Student: The target is a restriction endonuclease from Xanthomonadaceae: MVEGKIPVVIAVDQDSTVSAVAEDIEDTTRDFVLKRLAQDLRGLPLEGFVTHLLQCMGYHARQTRKNEPSVDVIAHKDHLGIEPPIIKVQVKSGPGTATDKDVSALYGKLSNGEYGLFVTLGTFSPASRTFEQSKSNLRLIDGDELVELIFNYYEQFDSRHKGLLPLRRIYVPQVLDSD

The starting design is a 72-residue minibinder: NEREEDEKRLRAEVKALRAKVEYLKKNGGGSAKERKEYREEAYKLIRQFRLNGFDPRYIKILKAALAFLKSQ

Computed backbone of the complex, before any changes:
């Protein structure tokens, strides 16, 4: 009975085990971030968080006031607000599916030369994605994409916003041949 | 009502993913690229079921699909 192959089977998927561990950590972390955003930052705090994220990305962004009925966040690239594009942002804080009606409502608020950004913690319906593809000045960010942006810009967050989403760096094994 | 419609949409996506994985099982396990793509789809669906508090039995279905997709 042998066999060296039995020990090989036991050890043979070290690269697969490393990859599976990394994926599980990533899934758990994404789940934590989404739940924190949906449960602890519902409503105006989430709009404020999205504003901070855009600022960390290099936009000049402000949250609109409660009595401003147009959109949730306004952003632009230059600090004087003179150069296009001006970006009008709608934030849907609930976890459900954003529909083409929701997205079309944002699009209808855009003047010539303006861009729309619709951010949700949930997903977009297929009709919403089809509508996005037909418009050059509209972008839809679902919950997974939002989390990815948060990860990419997390080091830029101030201490208050890091405190809302407490994350710690750790070394995670990775497959050597991909990197 | 709208919550129920959202859950029906996600359930259909789970069923579609399960069918794709069953096709891979019958046809040699698929490429590494296909398996990775389907794992990402499965993780995304699990997160949405957790976020919305939808039926956890669908999370079990997705975890079974992941187990196959990770074993190749």
């Amino acid at each position: 009975m042998v066999e060296g192959k039995i020990p090989v089977v036991i050890a043979v998927d070290q690269d697969s085990t490393v990859s599976a561990v990394a994926e599980d950590i990533e899934d758990t972390t994404r789940d934590f971030v989404l739940k924190r955003l949906a449960q602890d930052l519902r409503g105006l705090p989430l709009e404020g968080f999205v504003t901070h994220l855009l600022q960390c990305m290099g936009y000049h962004a402000r949250q609109t006031r409660k009595n401003e009925p147009s959109v949730d966040v306004i952003a632009h690239k230059d600090h004087l607000g003179i150069e296009p594009p001006i970006i009008k942002v709608q934030v849907k804080s609930g976890p459900g599916t954003a529909t083409d009606k929701d997205v079309s409502a944002l699009y209808g608020k855009l003047s010539n030369g303006e861009y729309g950004l619709f951010v949700t913690l949930g997903t977009f319906s297929p009709a919403s994605r089809t509508f996005e593809q037909s418009k050059s000045n509209l972008r839809l960010i679902d919950g997974d994409e939002l989390v990815e942006l948060i990860f990419n810009y997390y080091e830029q967050f101030d201490s208050r916003h890091k405190g809302l989403l407490p994350l710690r760096r750790i070394y995670v094994p990775q497959v050597l041949d991909s990197d | 009502n709208e919550r129920e419609e959202d859950e029906k949409r996600l359930r259909a996506e789970v069923k579609a993913l399960r069918a794709k994985v069953e096709y891979l099982k019958k046809n040699g396990g698929g490429s590494a690229k296909e398996r990775k793509e389907y794992r990402e789809e499965a993780y995304k669906l699990i997160r949405q079921f957790r976020l919305n508090g939808f039926d956890p039995r669908y999370i079990k279905i997705l975890k079974a699909a992941l187990a196959f997709l990770k074993s190749q």

Where do they meet?

Tutor: Mostly along the binder's second helix. Its Arg39, Tyr43, Arg47 and Arg50 face an acidic target helix bearing Glu23, Asp27 and Asp31. Binder Leu51 rests against target Leu34, Pro95 and Leu121, while binder Gln48, Asn52 and, from the first helix, Asp6 touch nearby loops. All structures and outcomes here are computed predictions, not laboratory measurements.

Student: With the start as our reference, what does D6H/L51I do?

Tutor: It is computed to be strongly unfavorable. Binder Asp6 hydrogen-bonds to target Thr97 and Leu51 covers a nonpolar patch, but the variant has no reliable placement. Either the histidine ring or isoleucine's different branching could be responsible.

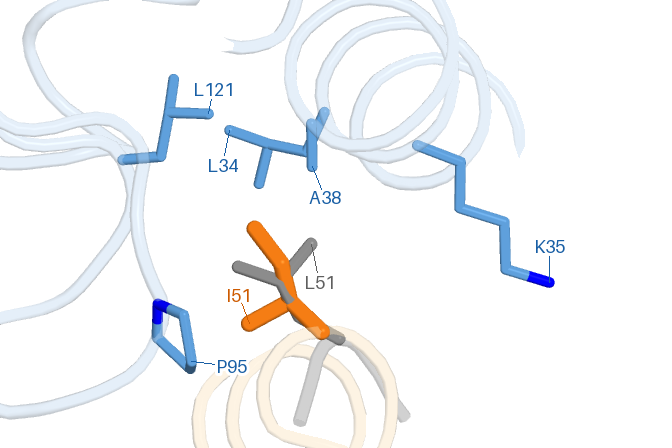
L51I near target Leu34, Pro95 and Leu121, with the old side chain gray, the new one orange and target residues blue. Dashes in these pictures mark polar contacts in a single prediction; the description keeps to bonds found in a majority of the models.

Student: And D6S/G53D?

Tutor: This pair is computed to be favorable and becomes the reference. Binder Ser6 keeps the hydrogen bond to target Thr97's backbone and also touches Gly96, while Asp53 makes no lasting contact. Binder Gln48 and Asn52 gain hydrogen bonds to the backbones of target Leu121 and Gly96, respectively, though binder Glu2 nears the like-charged target Asp102. A smaller residue may let the binder settle closer, but neither mutation is tested alone.

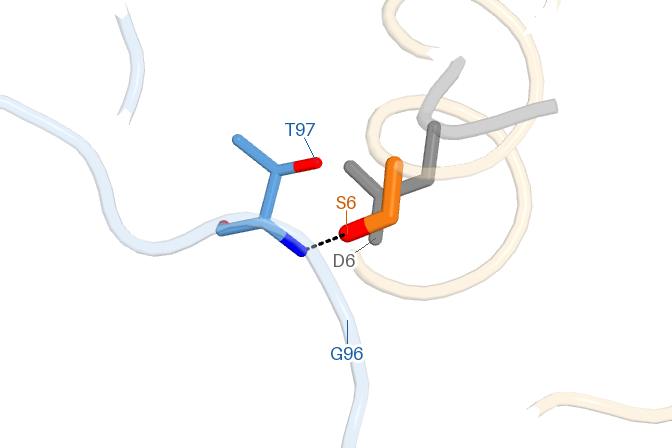
D6S beside target Gly96 and Thr97.

Student: How does R9A/R47Y/N52L fare?

Tutor: It is computed to be very unfavorable, with no dependable pose. In the reference, binder Arg47 forms salt bridges with target Asp27 and Asp144, which neutral tyrosine cannot do. The variant also removes Arg9, which touches target Thr97, and Asn52's hydrogen-bonding amide.

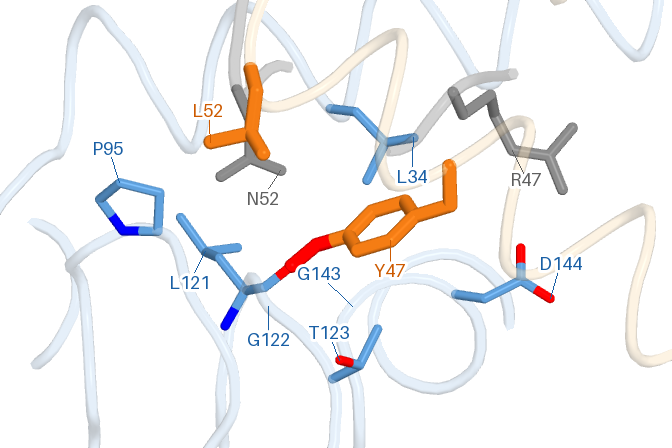
R47Y/N52L among target Leu34, Pro95 and Asp144.

Student: What about Y43N/N52F?

Tutor: That is computed to be unfavorable. Binder Asn43 hydrogen-bonds to target Asp27, where tyrosine reached Glu23. Phe52 lies against target Gly94, Pro95, Gly96 and Gly122 but loses the backbone hydrogen bond. Binder Arg39 and Leu51 also lose some packing, so the new contacts apparently fail to compensate.

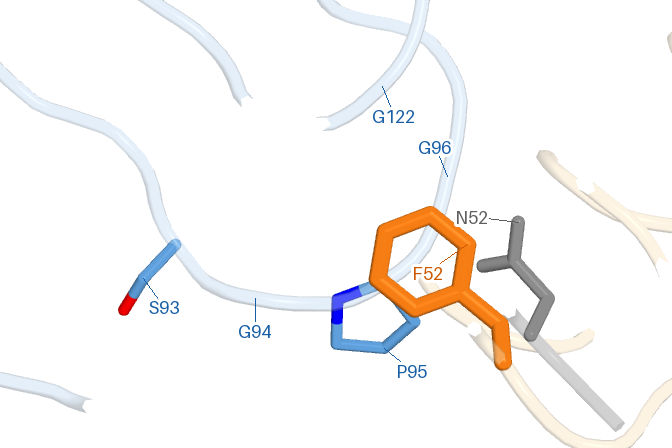
N52F by target Gly94, Pro95, Gly96 and Gly122.

Student: What happens with S6V/R39H/L51Y?

Tutor: The variant is computed to be highly unfavorable, and its placement is uncertain. Histidine would probably weaken binder Arg39's salt bridge to target Glu23, valine lacks Ser6's hydroxyl, and tyrosine may crowd the patch that holds Leu51.

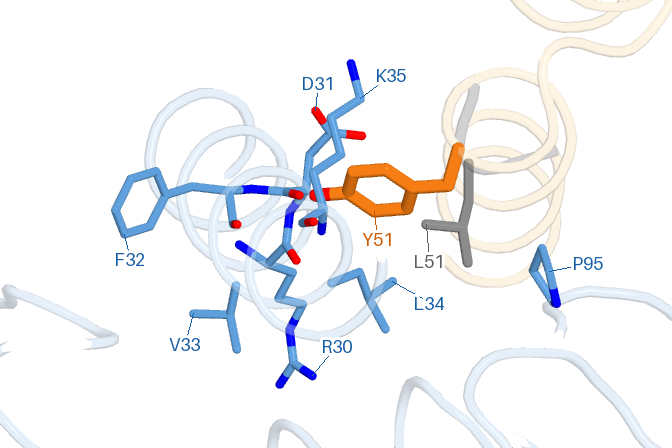
L51Y overlaid on the reference pose, near target Leu34, Lys35 and Pro95.

Student: And Y43N/N52V?

Tutor: It is computed to be strongly unfavorable. The binder gives up the side chains that hydrogen-bond to target Glu23 and Gly96. Unlike Y43N/N52F, it finds no clear pose, suggesting that valine suits position 52 less than phenylalanine, perhaps because it is smaller and poorer at forming helices.

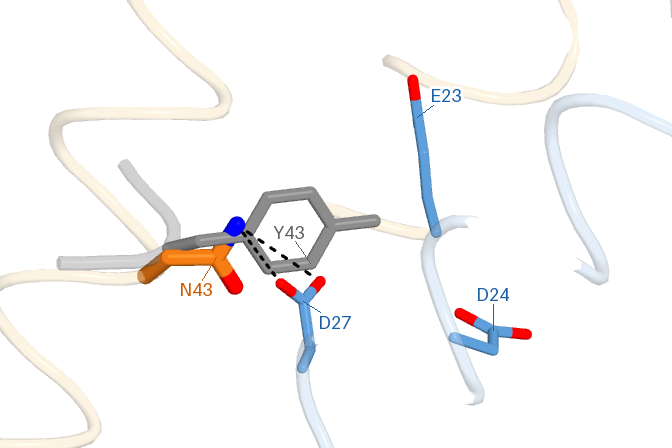
Y43N facing target Glu23, Asp24 and Asp27.

Student: What does R47M/R50F do?

Tutor: It is computed to be very unfavorable, leaving the complex unresolved. In the reference, these binder arginines between them pair with target Asp27, Asp31 and Asp144. Nonpolar replacements presumably leave those acids without partners.

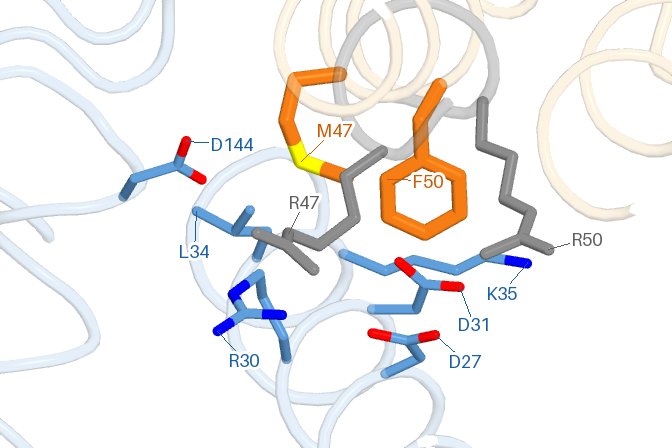
R47M/R50F opposite target Asp27, Asp31 and Asp144.

Student: How about R9F/Q48G/K70E?

Tutor: Together they are computed to be highly unfavorable, with no trustworthy pose. Glycine removes the Gln48 side chain that bonds to target Leu121 and may loosen the helix. K70E puts a negative charge where the binder had a salt bridge to target Asp24. The effect of R9F cannot be separated.

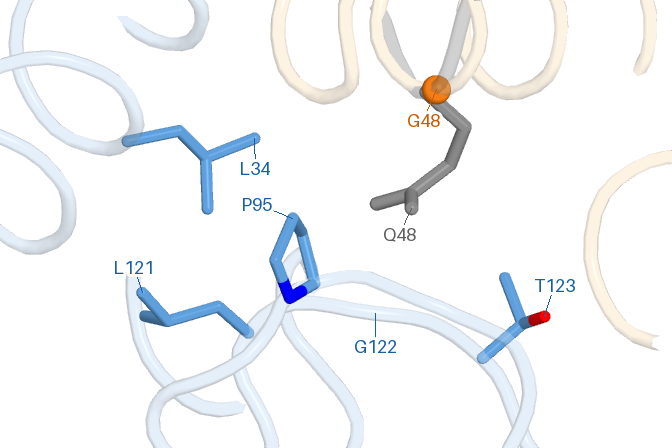
Q48G overlaid on the reference pose, near target Leu121, Gly122 and Thr123.

Student: And R9D/Y43R?

Tutor: This variant is computed to be unfavorable. Binder Arg43 gains salt bridges to target Glu23 and Asp24, and Leu51 reaches target Ala38. However, Asp9 only grazes target Thr97, and Arg39 loses its packing against Glu23. Added salt bridges do not guarantee a better interface.

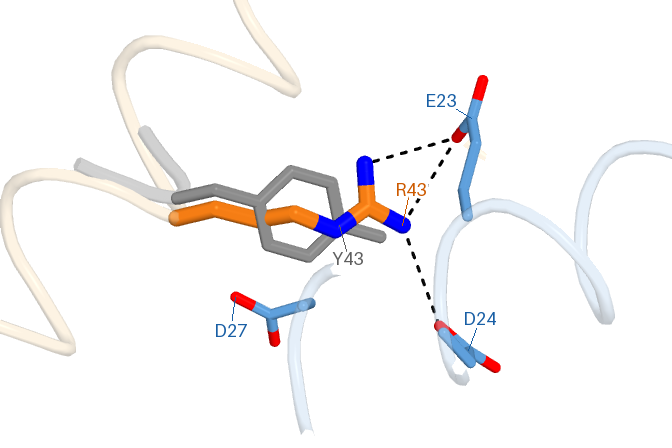
Y43R beside target Glu23, Asp24 and Asp27.

Student: What comes of R39W/R50N/N52I?

Tutor: It is computed to be strongly unfavorable, and no convincing pose emerges. The binder loses charges that pair with target Glu23, Asp27 and Asp31, plus the amide that bonds to Gly96. Any of these losses could matter.

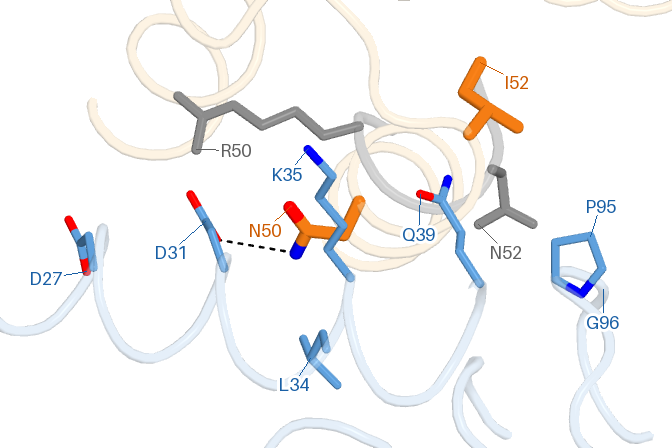
R50N/N52I near target Asp27, Asp31, Pro95 and Gly96.

Student: And S6H/R47Q/L51E?

Tutor: That set is computed to be very unfavorable, without a settled placement. Glutamine cannot replace binder Arg47's salt bridges, glutamate would bring charge against nonpolar target Leu34 and Leu121, and histidine may be too large for Ser6's spot.

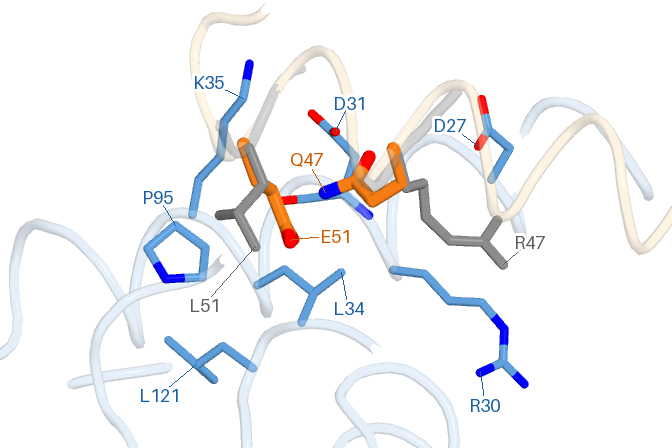
R47Q/L51E overlaid on the reference pose, near target Asp27, Leu34 and Leu121.

Student: What about S6Y/N52L?

Tutor: The pair is computed to be highly unfavorable, and its pose is unreliable. Binder Ser6 and Asn52 both hydrogen-bond to the target backbone at Gly96 and Thr97, a loop that seems to prefer small polar partners.

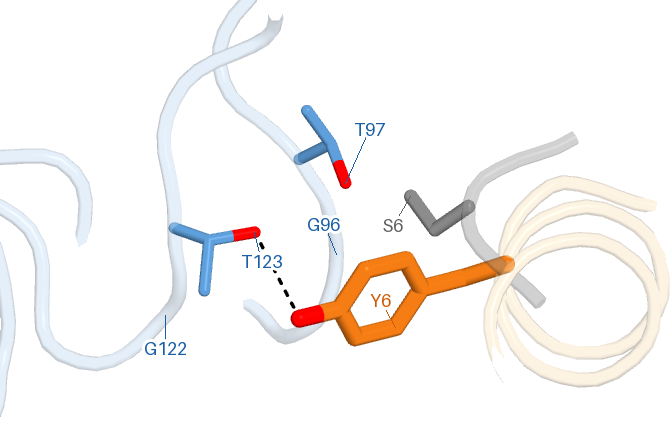
S6Y by target Gly96, Thr97, Gly122 and Thr123.

Student: How does R39W/R47A/R50K do?

Tutor: It is computed to be strongly unfavorable, with no clear docking. Lysine preserves the charge at binder position 50, but the arginines pairing with target Glu23 and Asp144 are gone, plausibly leaving too little positive charge.

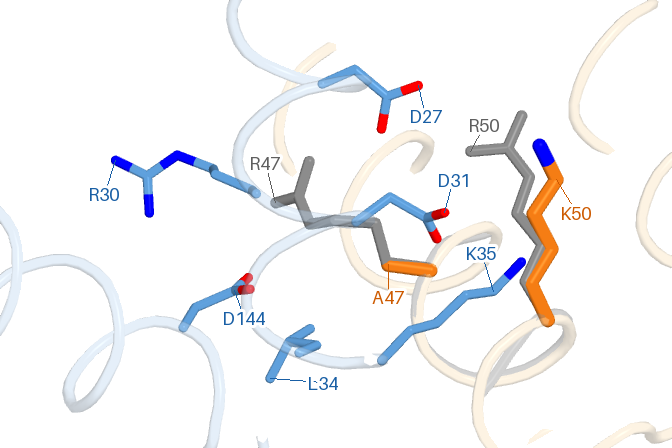
R47A/R50K overlaid on the reference pose, near target Asp27, Asp31 and Asp144.

Student: And R50P/L51Y/N52V?

Tutor: These are computed to be very unfavorable, and the binder cannot be placed reliably. Proline removes Arg50's salt bridges and probably distorts the helix, just where the other mutations alter packing against target Pro95.

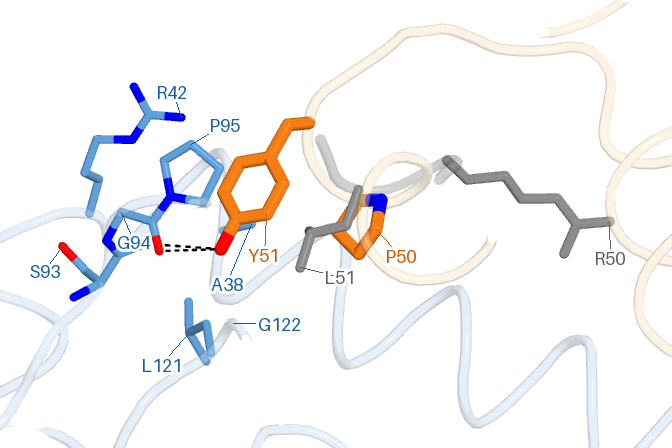
R50P/L51Y near target Ala38, Pro95 and Leu121.

Student: What does E2A/R9F/Q48K do?

Tutor: It is computed to be highly unfavorable. Removing binder Glu2 sacrifices a salt bridge to target Lys92 while relieving possible repulsion from Asp102, and lysine may fit poorly where Gln48 meets the target backbone. With no dependable pose, the cause, including any role for R9F, stays unclear.

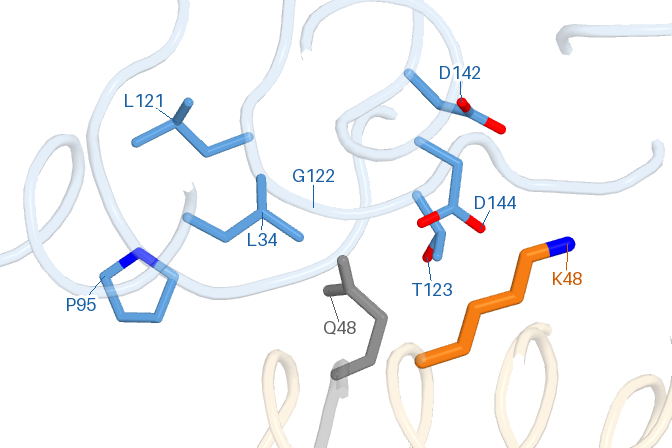
Q48K beside target Leu121, Gly122 and Thr123.

Student: And R9Y/E37A/R50K?

Tutor: This variant is computed to be strongly favorable and becomes the reference. Where binder Arg9 touched only target Thr97, Tyr9 also lies against Ser125 and Pro126, and aromatic rings often pack well on proline. Binder position 37 makes no steady contact either way. Lys50 only brushes target Asp31 and Lys35, giving up arginine's salt bridges. Binder Glu2 no longer sits near target Asp102, and Lys70 loses its bridge to target Asp24. Tyrosine's packing is a plausible explanation, but it is not isolated.

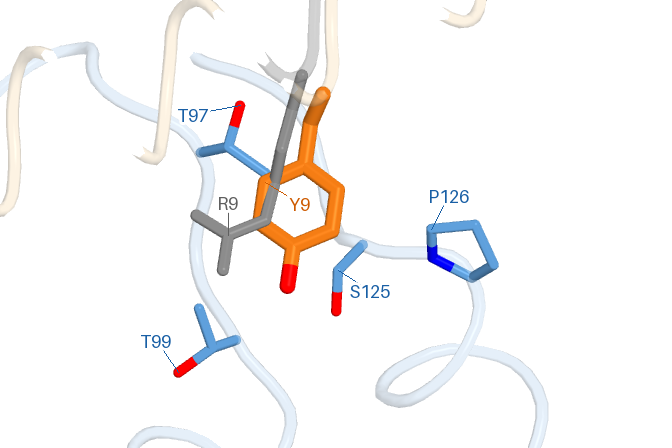
R9Y with target Thr97, Thr99, Ser125 and Pro126.

Student: Which design is best overall?

Tutor: The one carrying D6S/R9Y/E37A/R50K/G53D, computed to be far more favorable than the start, with a confidently predicted interface: NEREESEKYLRAEVKALRAKVEYLKKNGGGSAKERKAYREEAYKLIRQFKLNDFDPRYIKILKAALAFLKSQ

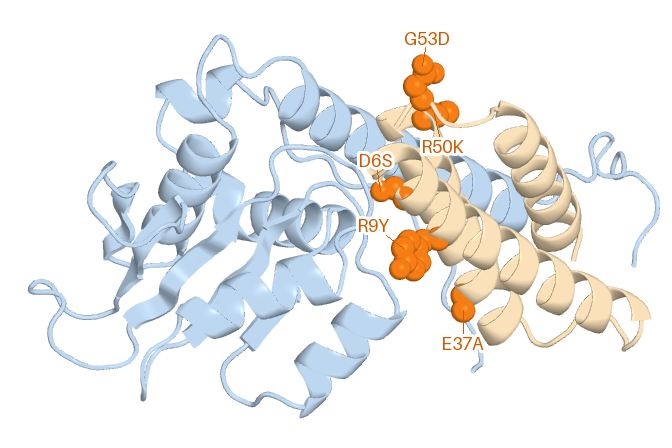
The final complex, with the target pale blue, the binder pale orange and side chains that differ from the start as orange spheres.

Student: So what does this target want from a binder?

Tutor: The predictions favor positive residues facing its acids: binder Arg39 at target Glu23, Arg47 at Asp27 and Asp144, and Lys44, never varied, at Asp142. They favor binder Tyr43 along the acidic helix and Leu51 on the nonpolar patch. For the target's loops, they favor binder Ser6, Gln48 and Asn52 as hydrogen-bond partners for the backbone, with Tyr9 against target Pro126. Binder position 50 can take lysine, at least alongside R9Y/E37A.

They disfavor stripping charge from binder positions 39 and 47, adding bulk at 6, replacing Gln48 or Leu51, and making 52 nonpolar. Because every variant combines mutations, each of these preferences remains an inference.